# Designing a nanobody against a putative antirestriction protein

The target is a putative antirestriction protein from Enterobacterales.

Target sequence: MNTQTPAAFHVDRYVKMRFLPMLFSHDYVRAEHNVFLYASRFLSGYDGCEWEFIVLKKGGGFMQPCAAEWHFVSPDNGADLALSAEAAGLVITALVLNHRSWMYDRHDEPELCEHYCQRFRQLLAYAETHCEAAAIFRALD

Starting nanobody, numbered sequentially: QVQLQESGGGLVQPGGSLRLSCAASGSLFNILEIGWYRQPPGKQREWVATITRSGLINYADSVKGRFAISRDNAKNTVYLQMNDLKPEDTAVYYCNANLEGHISWGQGTQVTVSS

The two are predicted to dock like this:
Amino acid sequence: MNTQTPAAFHVDRYVKMRFLPMLFSHDYVRAEHNVFLYASRFLSGYDGCEWEFIVLKKGGGFMQPCAAEWHFVSPDNGADLALSAEAAGLVITALVLNHRSWMYDRHDEPELCEHYCQRFRQLLAYAETHCEAAAIFRALD
Amino acid sequence: QVQLQESGGGLVQPGGSLRLSCAASGSLFNILEIGWYRQPPGKQREWVATITRSGLINYADSVKGRFAISRDNAKNTVYLQMNDLKPEDTAVYYCNANLEGHISWGQGTQVTVSS
């Protein structure tokens, strides 16, 4: 990645086989399904869509649902937010990375747990720079 | 809900040391990863150091060898020992916890390194 690359950039769906293992390691098929399930749970009106793959300049990435805007609703923390596609993708991917890091910790898989923790930290670092940072972190509260 | 309370910030001369504390309102065993971020004046918040529930420690390159993170499970507290402080370490330091299904932040503690 050269220094002229933007902080986040889209990758072609044909490079999916390289993107998903980079983000989710070995069990990326199940991790991708977790993304769809989390979207169904938290994004009002989600009923499937194409997802874009976003690589972060400083490492890691996230998946982004195609629609321009999403309504994020969580009874767990009372969030009820309008998010752009990118912010929704950041939130959903972060929640999945969090879920799976705990799963691997509970199954005594410390290397996989650390992979997910690293991807989570990378994603949070990018989210701090986002114009919707306040909403993103409210959703993750 | 876990609340985080930072303490230990202050003014220190270059080359000096400080120890920051982050007291959690509940057991550290309910936190997968806890650690420190910092926000220098006029700049973005950046990651500093973390420790996982299993004891795995990671540092940002800029602080390796100078900072040490540790935990005291009995006190539900995480510490950041900061040695050989430099003016570029001046920032508000925030404690952050990666819990199941959410994250939590402390309110921050100011560290100022200046003659």

Every structure and outcome here comes from computation, with no affinity measured.

## Across the CDR loops

What does p.Leu32Tyr + p.Leu56Phe do to the starting binder? The variant ranks far lower. The binder's Leu32, in CDR1, nestles against target Ser101, Trp102, Asp105, Cys113 and Cys117, while its Leu56, in CDR2, rests on Glu114. With the aromatic rings in place, no reliable pose emerges. Crowding is plausible, but neither edit can be singled out.

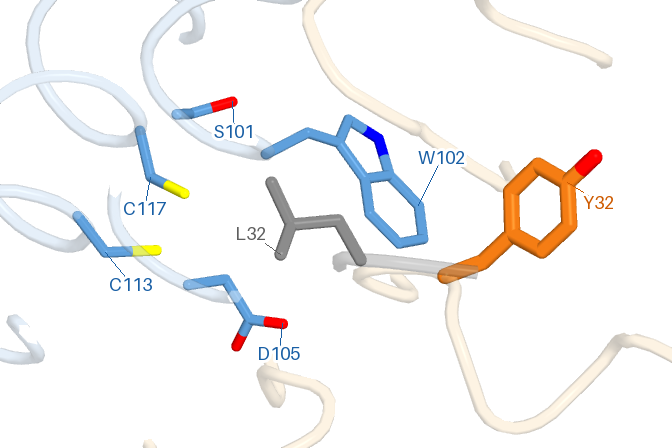
Binder p.Leu32Tyr, overlaid on the earlier pose near target Ser101, Trp102 and Cys117, with the old side chain gray, the new orange and target residues blue. Only one of the repeated predictions is pictured each time, with dashes for its possible hydrogen bonds; the discussion ignores those that don't recur across predictions.

How does p.Gly101Asp + p.His102Leu fare in CDR3? Computed binding drops sharply. The binder's Gly101 had hydrogen-bonded through its backbone to target Asn98, and its His102 lay against Asp141. The variant cannot be placed with confidence, though adding an acid while removing a polar neighbour of Asp141 may suit this spot poorly.

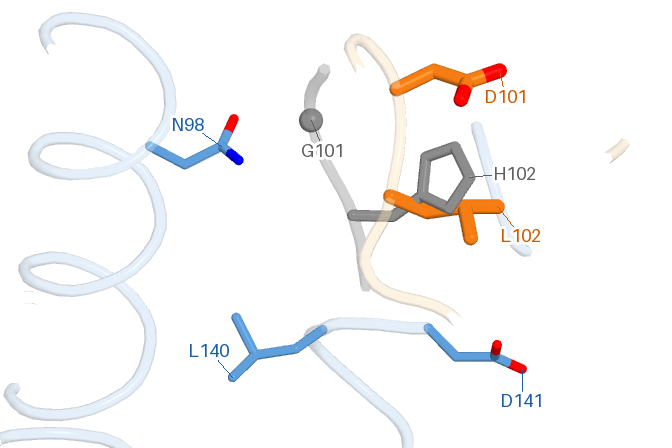
Binder p.Gly101Asp + p.His102Leu, overlaid on the earlier pose beside target Asn98, Leu140 and Asp141.

What about p.Phe29Glu, in CDR1? It ranks higher and becomes the working design. Phenylalanine and glutamate both only graze target Trp102, so the contacts do not explain the gain.

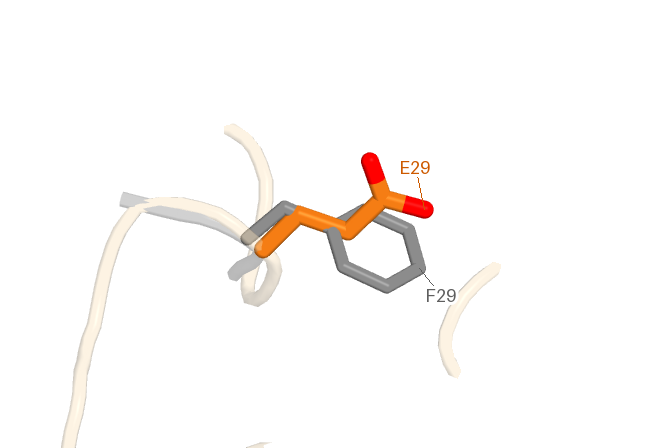
Binder p.Phe29Glu, with no target residue near enough to draw.

Where does p.Ile31Val + p.Thr52Leu lead? Computed binding goes up, and both edits are carried forward. Binder position 31 stays marginal to target Trp102. In CDR2, Thr52 hardly reached target Glu114, whereas Leu52 packs against it and Cys113. Elsewhere, binder Gln44 gains a hydrogen bond to the target's Ala125 backbone, while binder Arg53 slips off Trp102. Fuller packing could help, but the edits share the result.

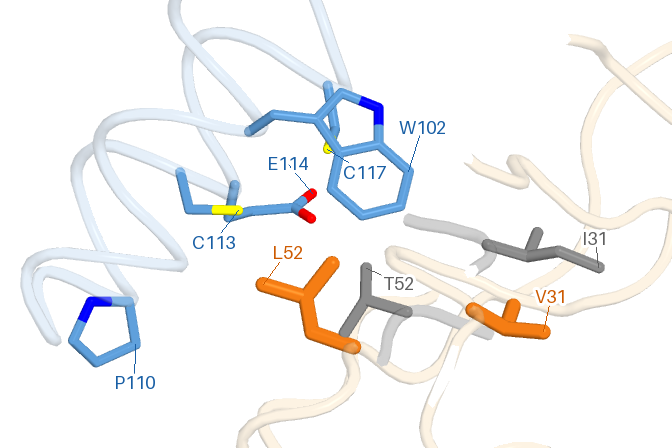
Binder p.Ile31Val + p.Thr52Leu near target Trp102, Cys113 and Glu114.

Can CDR1 take a charge with p.Leu32Glu? This variant falls far below the working design and yields no dependable pose. The binder's leucine sat between target Trp102 and the cysteines at 113 and 117. A carboxylate there would probably be costly to shield from water, with target Asp105 adding repulsion.

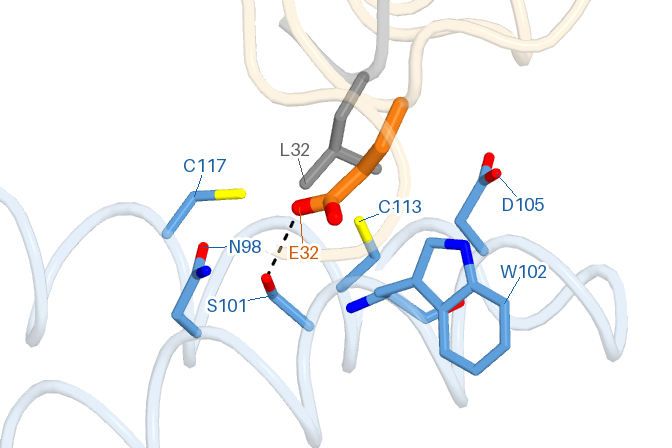
Binder p.Leu32Glu among target Trp102, Asp105, Cys113 and Cys117.

## CDR3 and the neighbouring loops

Does p.Glu100Phe suit CDR3? It ranks lower. The binder's phenylalanine lies on target Trp102, as the glutamate did, and binder Asn98 loses its hydrogen bond to that tryptophan. The ring finds no new partner. It also cannot pair with target Arg106, as Glu100 does in the starting design, though not in the current working design.

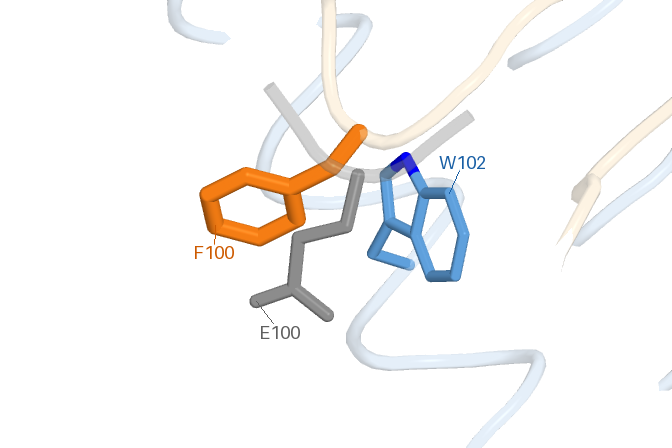
Binder p.Glu100Phe against target Trp102.

And p.Glu100Pro, at the same position? Computed binding goes down. Proline keeps the contact with target Trp102 while others reshuffle: binder His102 settles on Asp141, but binder Leu52 leaves Cys113. Since both replacements touch the tryptophan, the missing negative charge may be their shared weakness.

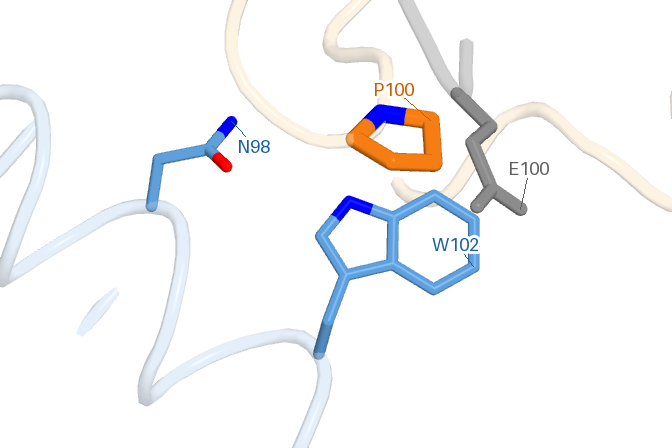
Binder p.Glu100Pro beside target Asn98 and Trp102.

What happens with p.Leu56Asp in CDR2? The variant ranks much lower. The binder's Leu56 covered target Pro110, Glu111 and Glu114, while aspartate merely brushes Pro110. Binder Leu52 also loses its hold on Cys113 and Glu114. A short acid is probably repelled by these glutamates, and a restored salt bridge from binder Glu100 to Arg106 does not compensate.

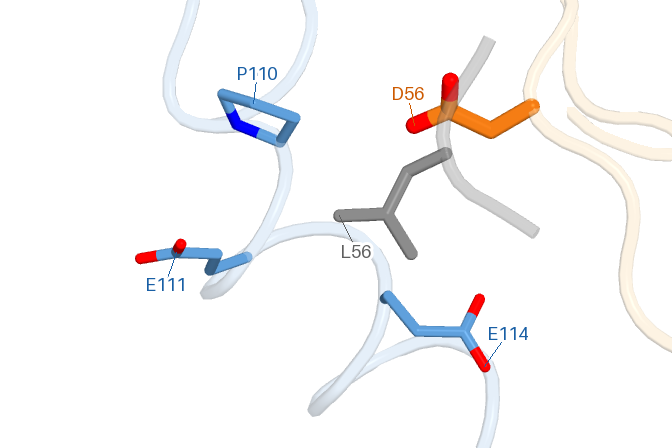
Binder p.Leu56Asp facing target Pro110, Glu111 and Glu114.

How does CDR3 respond to p.Leu99Met? Computed binding falls. The binder's leucine only skimmed target Trp102, and methionine makes a backbone hydrogen bond to target Asn98, which needs no particular side chain. Binder Leu52 and Leu56 lose some packing while other contacts return, leaving no clear cause.

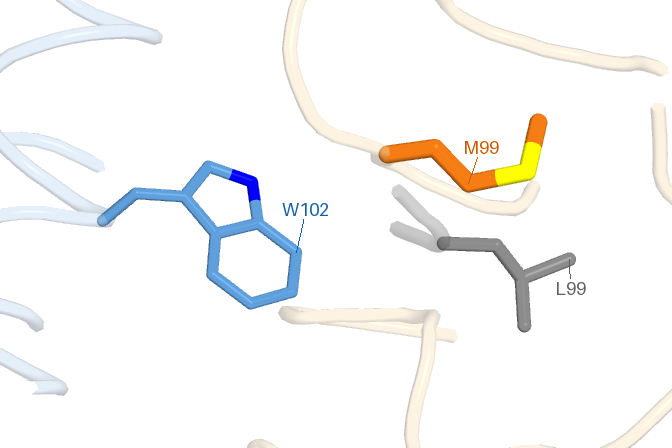
Binder p.Leu99Met near target Trp102.

What does p.Leu32Trp make of the CDR1 site? It ranks far lower. The binder's tryptophan hydrogen-bonds to target Ser101 and still touches Trp102 and Asp105, but loses leucine's contacts with Cys113 and Cys117. Together with the glutamate variant, this suggests a site that selects for both moderate size and nonpolar character.

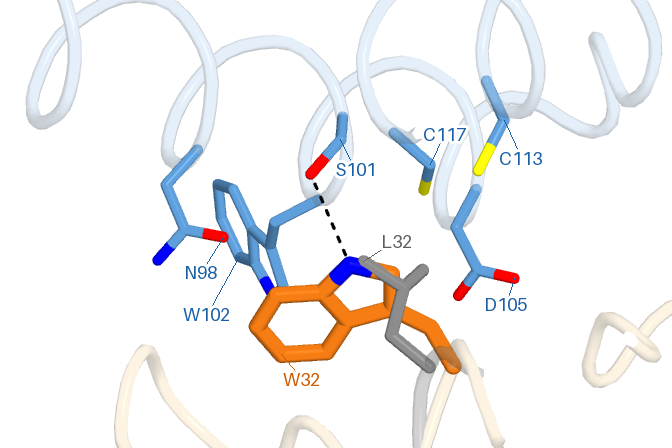
Binder p.Leu32Trp among target Ser101, Trp102, Cys113 and Cys117.

## Around the target's Cys117

What comes of p.Asn98Met in CDR3? Computed binding rises, making this the working design. The binder's asparagine hydrogen-bonded to the target's Asn98 and Trp102. Methionine gives up those bonds and packs against target Asn98, Cys117 and Phe120, while binder Leu52 shifts from Cys113 to Cys117. A flexible, nonpolar chain seems to suit the cysteine and aromatic ring better than a short amide.

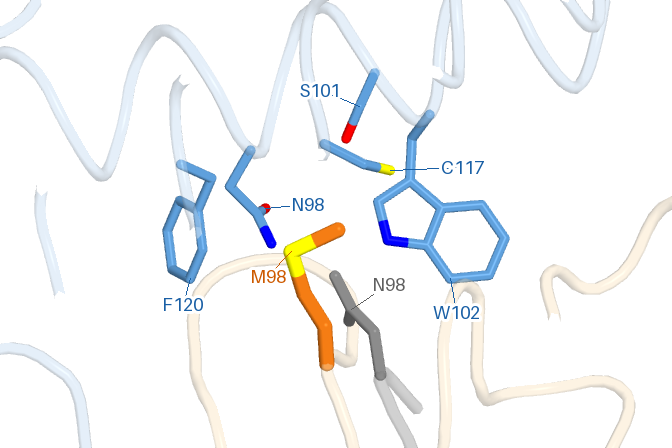
Binder p.Asn98Met beside target Asn98, Cys117 and Phe120.

Does p.Leu52His matter in CDR2? The ranking holds about level, and leucine stays. Histidine touches target Cys113 in place of Glu114 and Cys117. Binder Met98 loses Cys117, while binder Arg53 gains packing on Asp105, so the changes may offset each other.

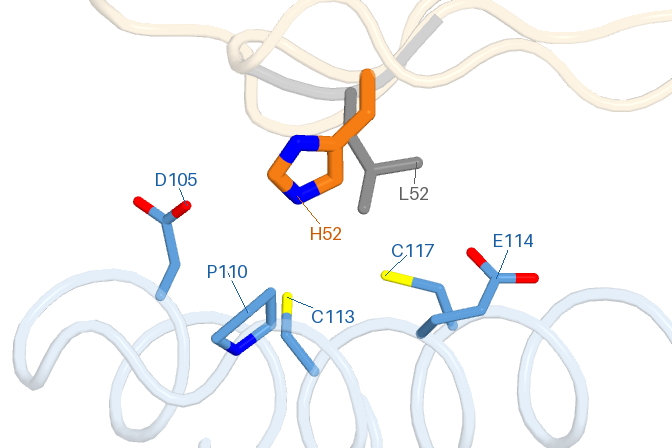
Binder p.Leu52His near target Cys113, Glu114 and Cys117.

How does p.Met98Lys compare? It ranks lower. The binder's lysine still reaches target Asn98 and Phe120 and adds a hydrogen bond to Ser101. However, it misses Cys117, and binder Gly101 loses its backbone bond to target Asn98. As with asparagine, a polar tip appears to be worth less here than nonpolar packing.

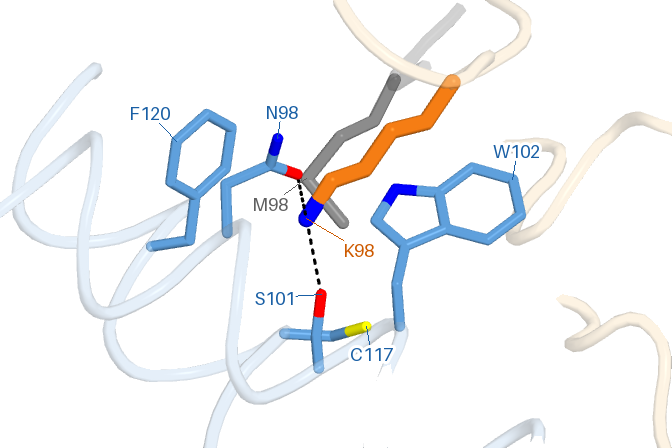
Binder p.Met98Lys among target Asn98, Ser101, Cys117 and Phe120.

What if p.Leu52Thr restores the original residue? Computed binding is essentially unchanged, and the working design keeps leucine. Threonine scarcely meets target Glu114 and loses Cys117. That packing therefore looks dispensable in this background, which cautions against crediting Leu52 alone for the earlier paired gain.

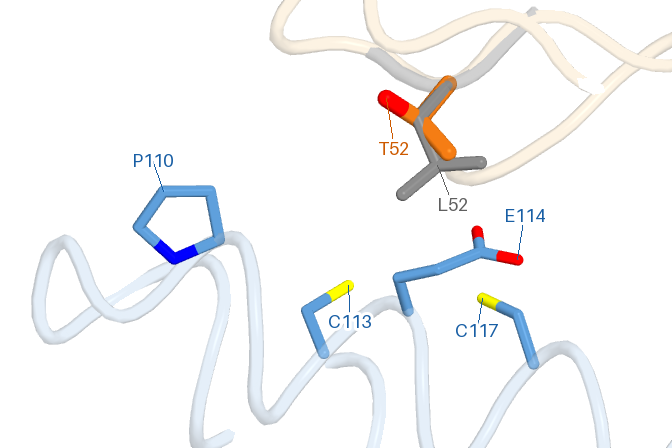
Binder p.Leu52Thr near target Glu114 and Cys117.

## Near the target's charged residues

What does p.Val31Ala + p.Glu100Arg bring? The ranking drops steeply. Binder position 31 remains at the fringe of target Trp102. Binder Glu100 had a salt bridge with target Arg106, and arginine now puts a like charge beside it, while binder Asn58 loses its hydrogen bond to Glu114. Repulsion fits the other results at position 100, although the alanine may contribute.

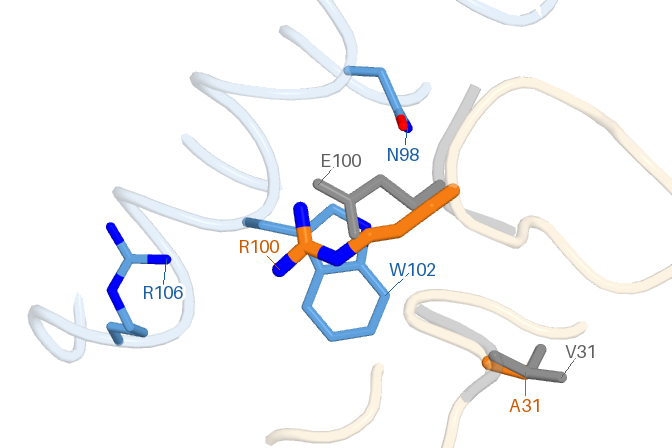
Binder p.Val31Ala + p.Glu100Arg near target Trp102 and Arg106, with the old binder overlaid on the new pose.

What follows from p.Glu33Gly in CDR1? It ranks about the same and is not kept. The binder's glutamate packed on target Cys117 and formed a salt bridge with Arg121, but also sat near the like-charged Glu114. Glycine makes no lasting contact, so attraction and repulsion may have been roughly cancelling.

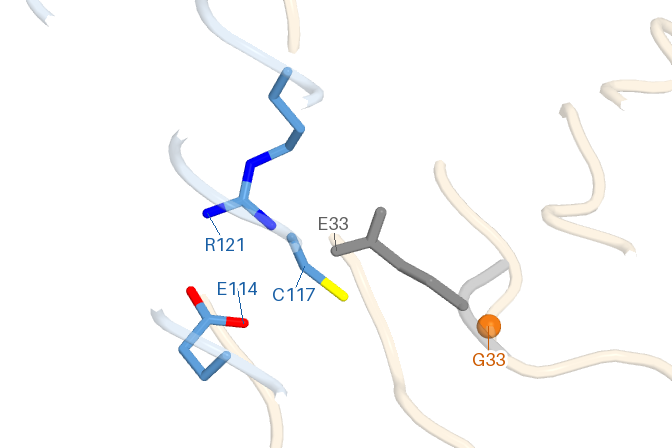
Binder p.Glu33Gly beside target Glu114, Cys117 and Arg121.

How does p.Gly101Asn + p.His102Asn work out in CDR3? Computed binding goes down. The new asparagines preserve the backbone bond to target Asn98 and the contact with Asp141, but binder Ile103 stops packing on Leu140. The pair may distort the loop, though their effects cannot be separated.

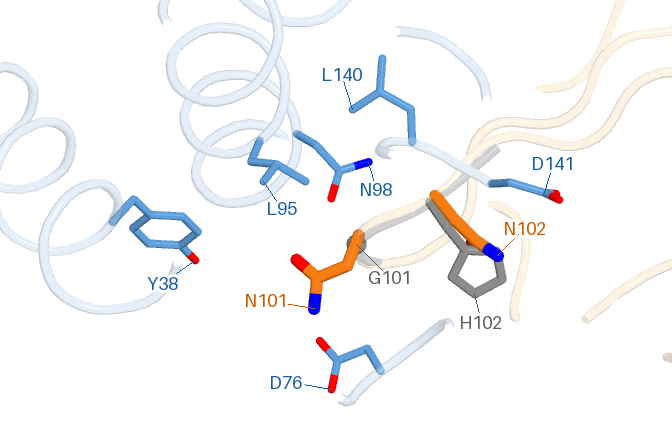
Binder p.Gly101Asn + p.His102Asn near target Asn98, Leu140 and Asp141.

What is the effect of p.Thr50Trp in CDR2? The variant ranks lower. The binder's threonine was only just within reach of target Arg121, and tryptophan packs on both Arg121 and Glu114. Meanwhile, binder Trp47 loses Arg121 and binder Glu33 loses Cys117, suggesting that the large ring displaces its neighbours.

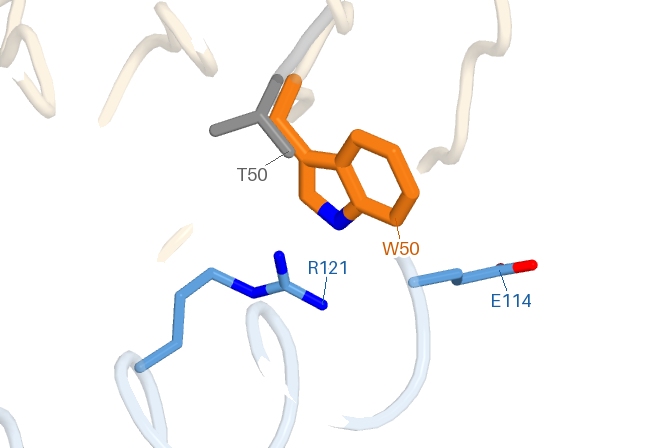
Binder p.Thr50Trp against target Glu114 and Arg121.

## The whole interface

The best design overall carries p.Phe29Glu + p.Ile31Val + p.Thr52Leu + p.Asn98Met. It ranks far above the start, with a confidently predicted interface.

Its sequence: QVQLQESGGGLVQPGGSLRLSCAASGSLENVLEIGWYRQPPGKQREWVATILRSGLINYADSVKGRFAISRDNAKNTVYLQMNDLKPEDTAVYYCNAMLEGHISWGQGTQVTVSS

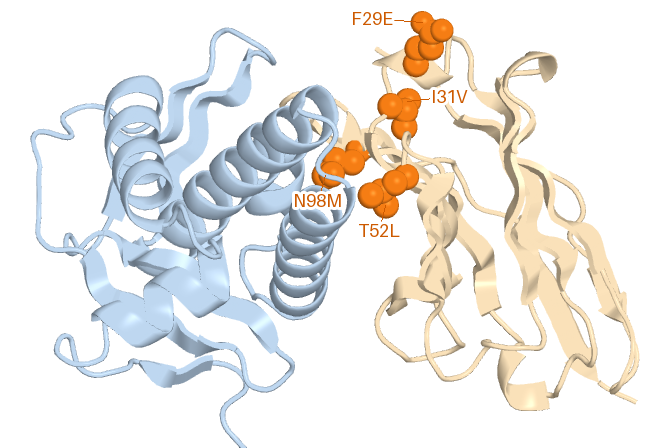
The final complex, with the target pale blue, the binder pale orange and the side chains that differ from the start as orange spheres.

Against this largely helical site, the predictions favor nonpolar side chains of moderate size at the main packing positions. Binder Leu32 fits beside target Trp102 and Cys113, Met98 reaches Cys117 and Phe120, and Leu56 rests on Glu114. Binder Ile103, never varied, covers target Phe120, Leu124, Phe137 and Leu140.

They also favor an acid at binder position 100, opposite target Arg106, and leaving the binder's Leu99, Gly101 and His102 intact in a loop whose backbone bonds to target Asn98. Binder Arg53 and framework Arg45 pair with target Asp105 and Glu128, though neither was tested. Binder positions 33 and 52 tolerate the substitutions tried, and Glu29 is preferred over phenylalanine for reasons the contacts do not reveal.

The choices to avoid, by these predictions, are large rings at binder positions 32 and 50, acids at 32 and 56, a polar or charged tip at 98, and loss of the negative charge at 100.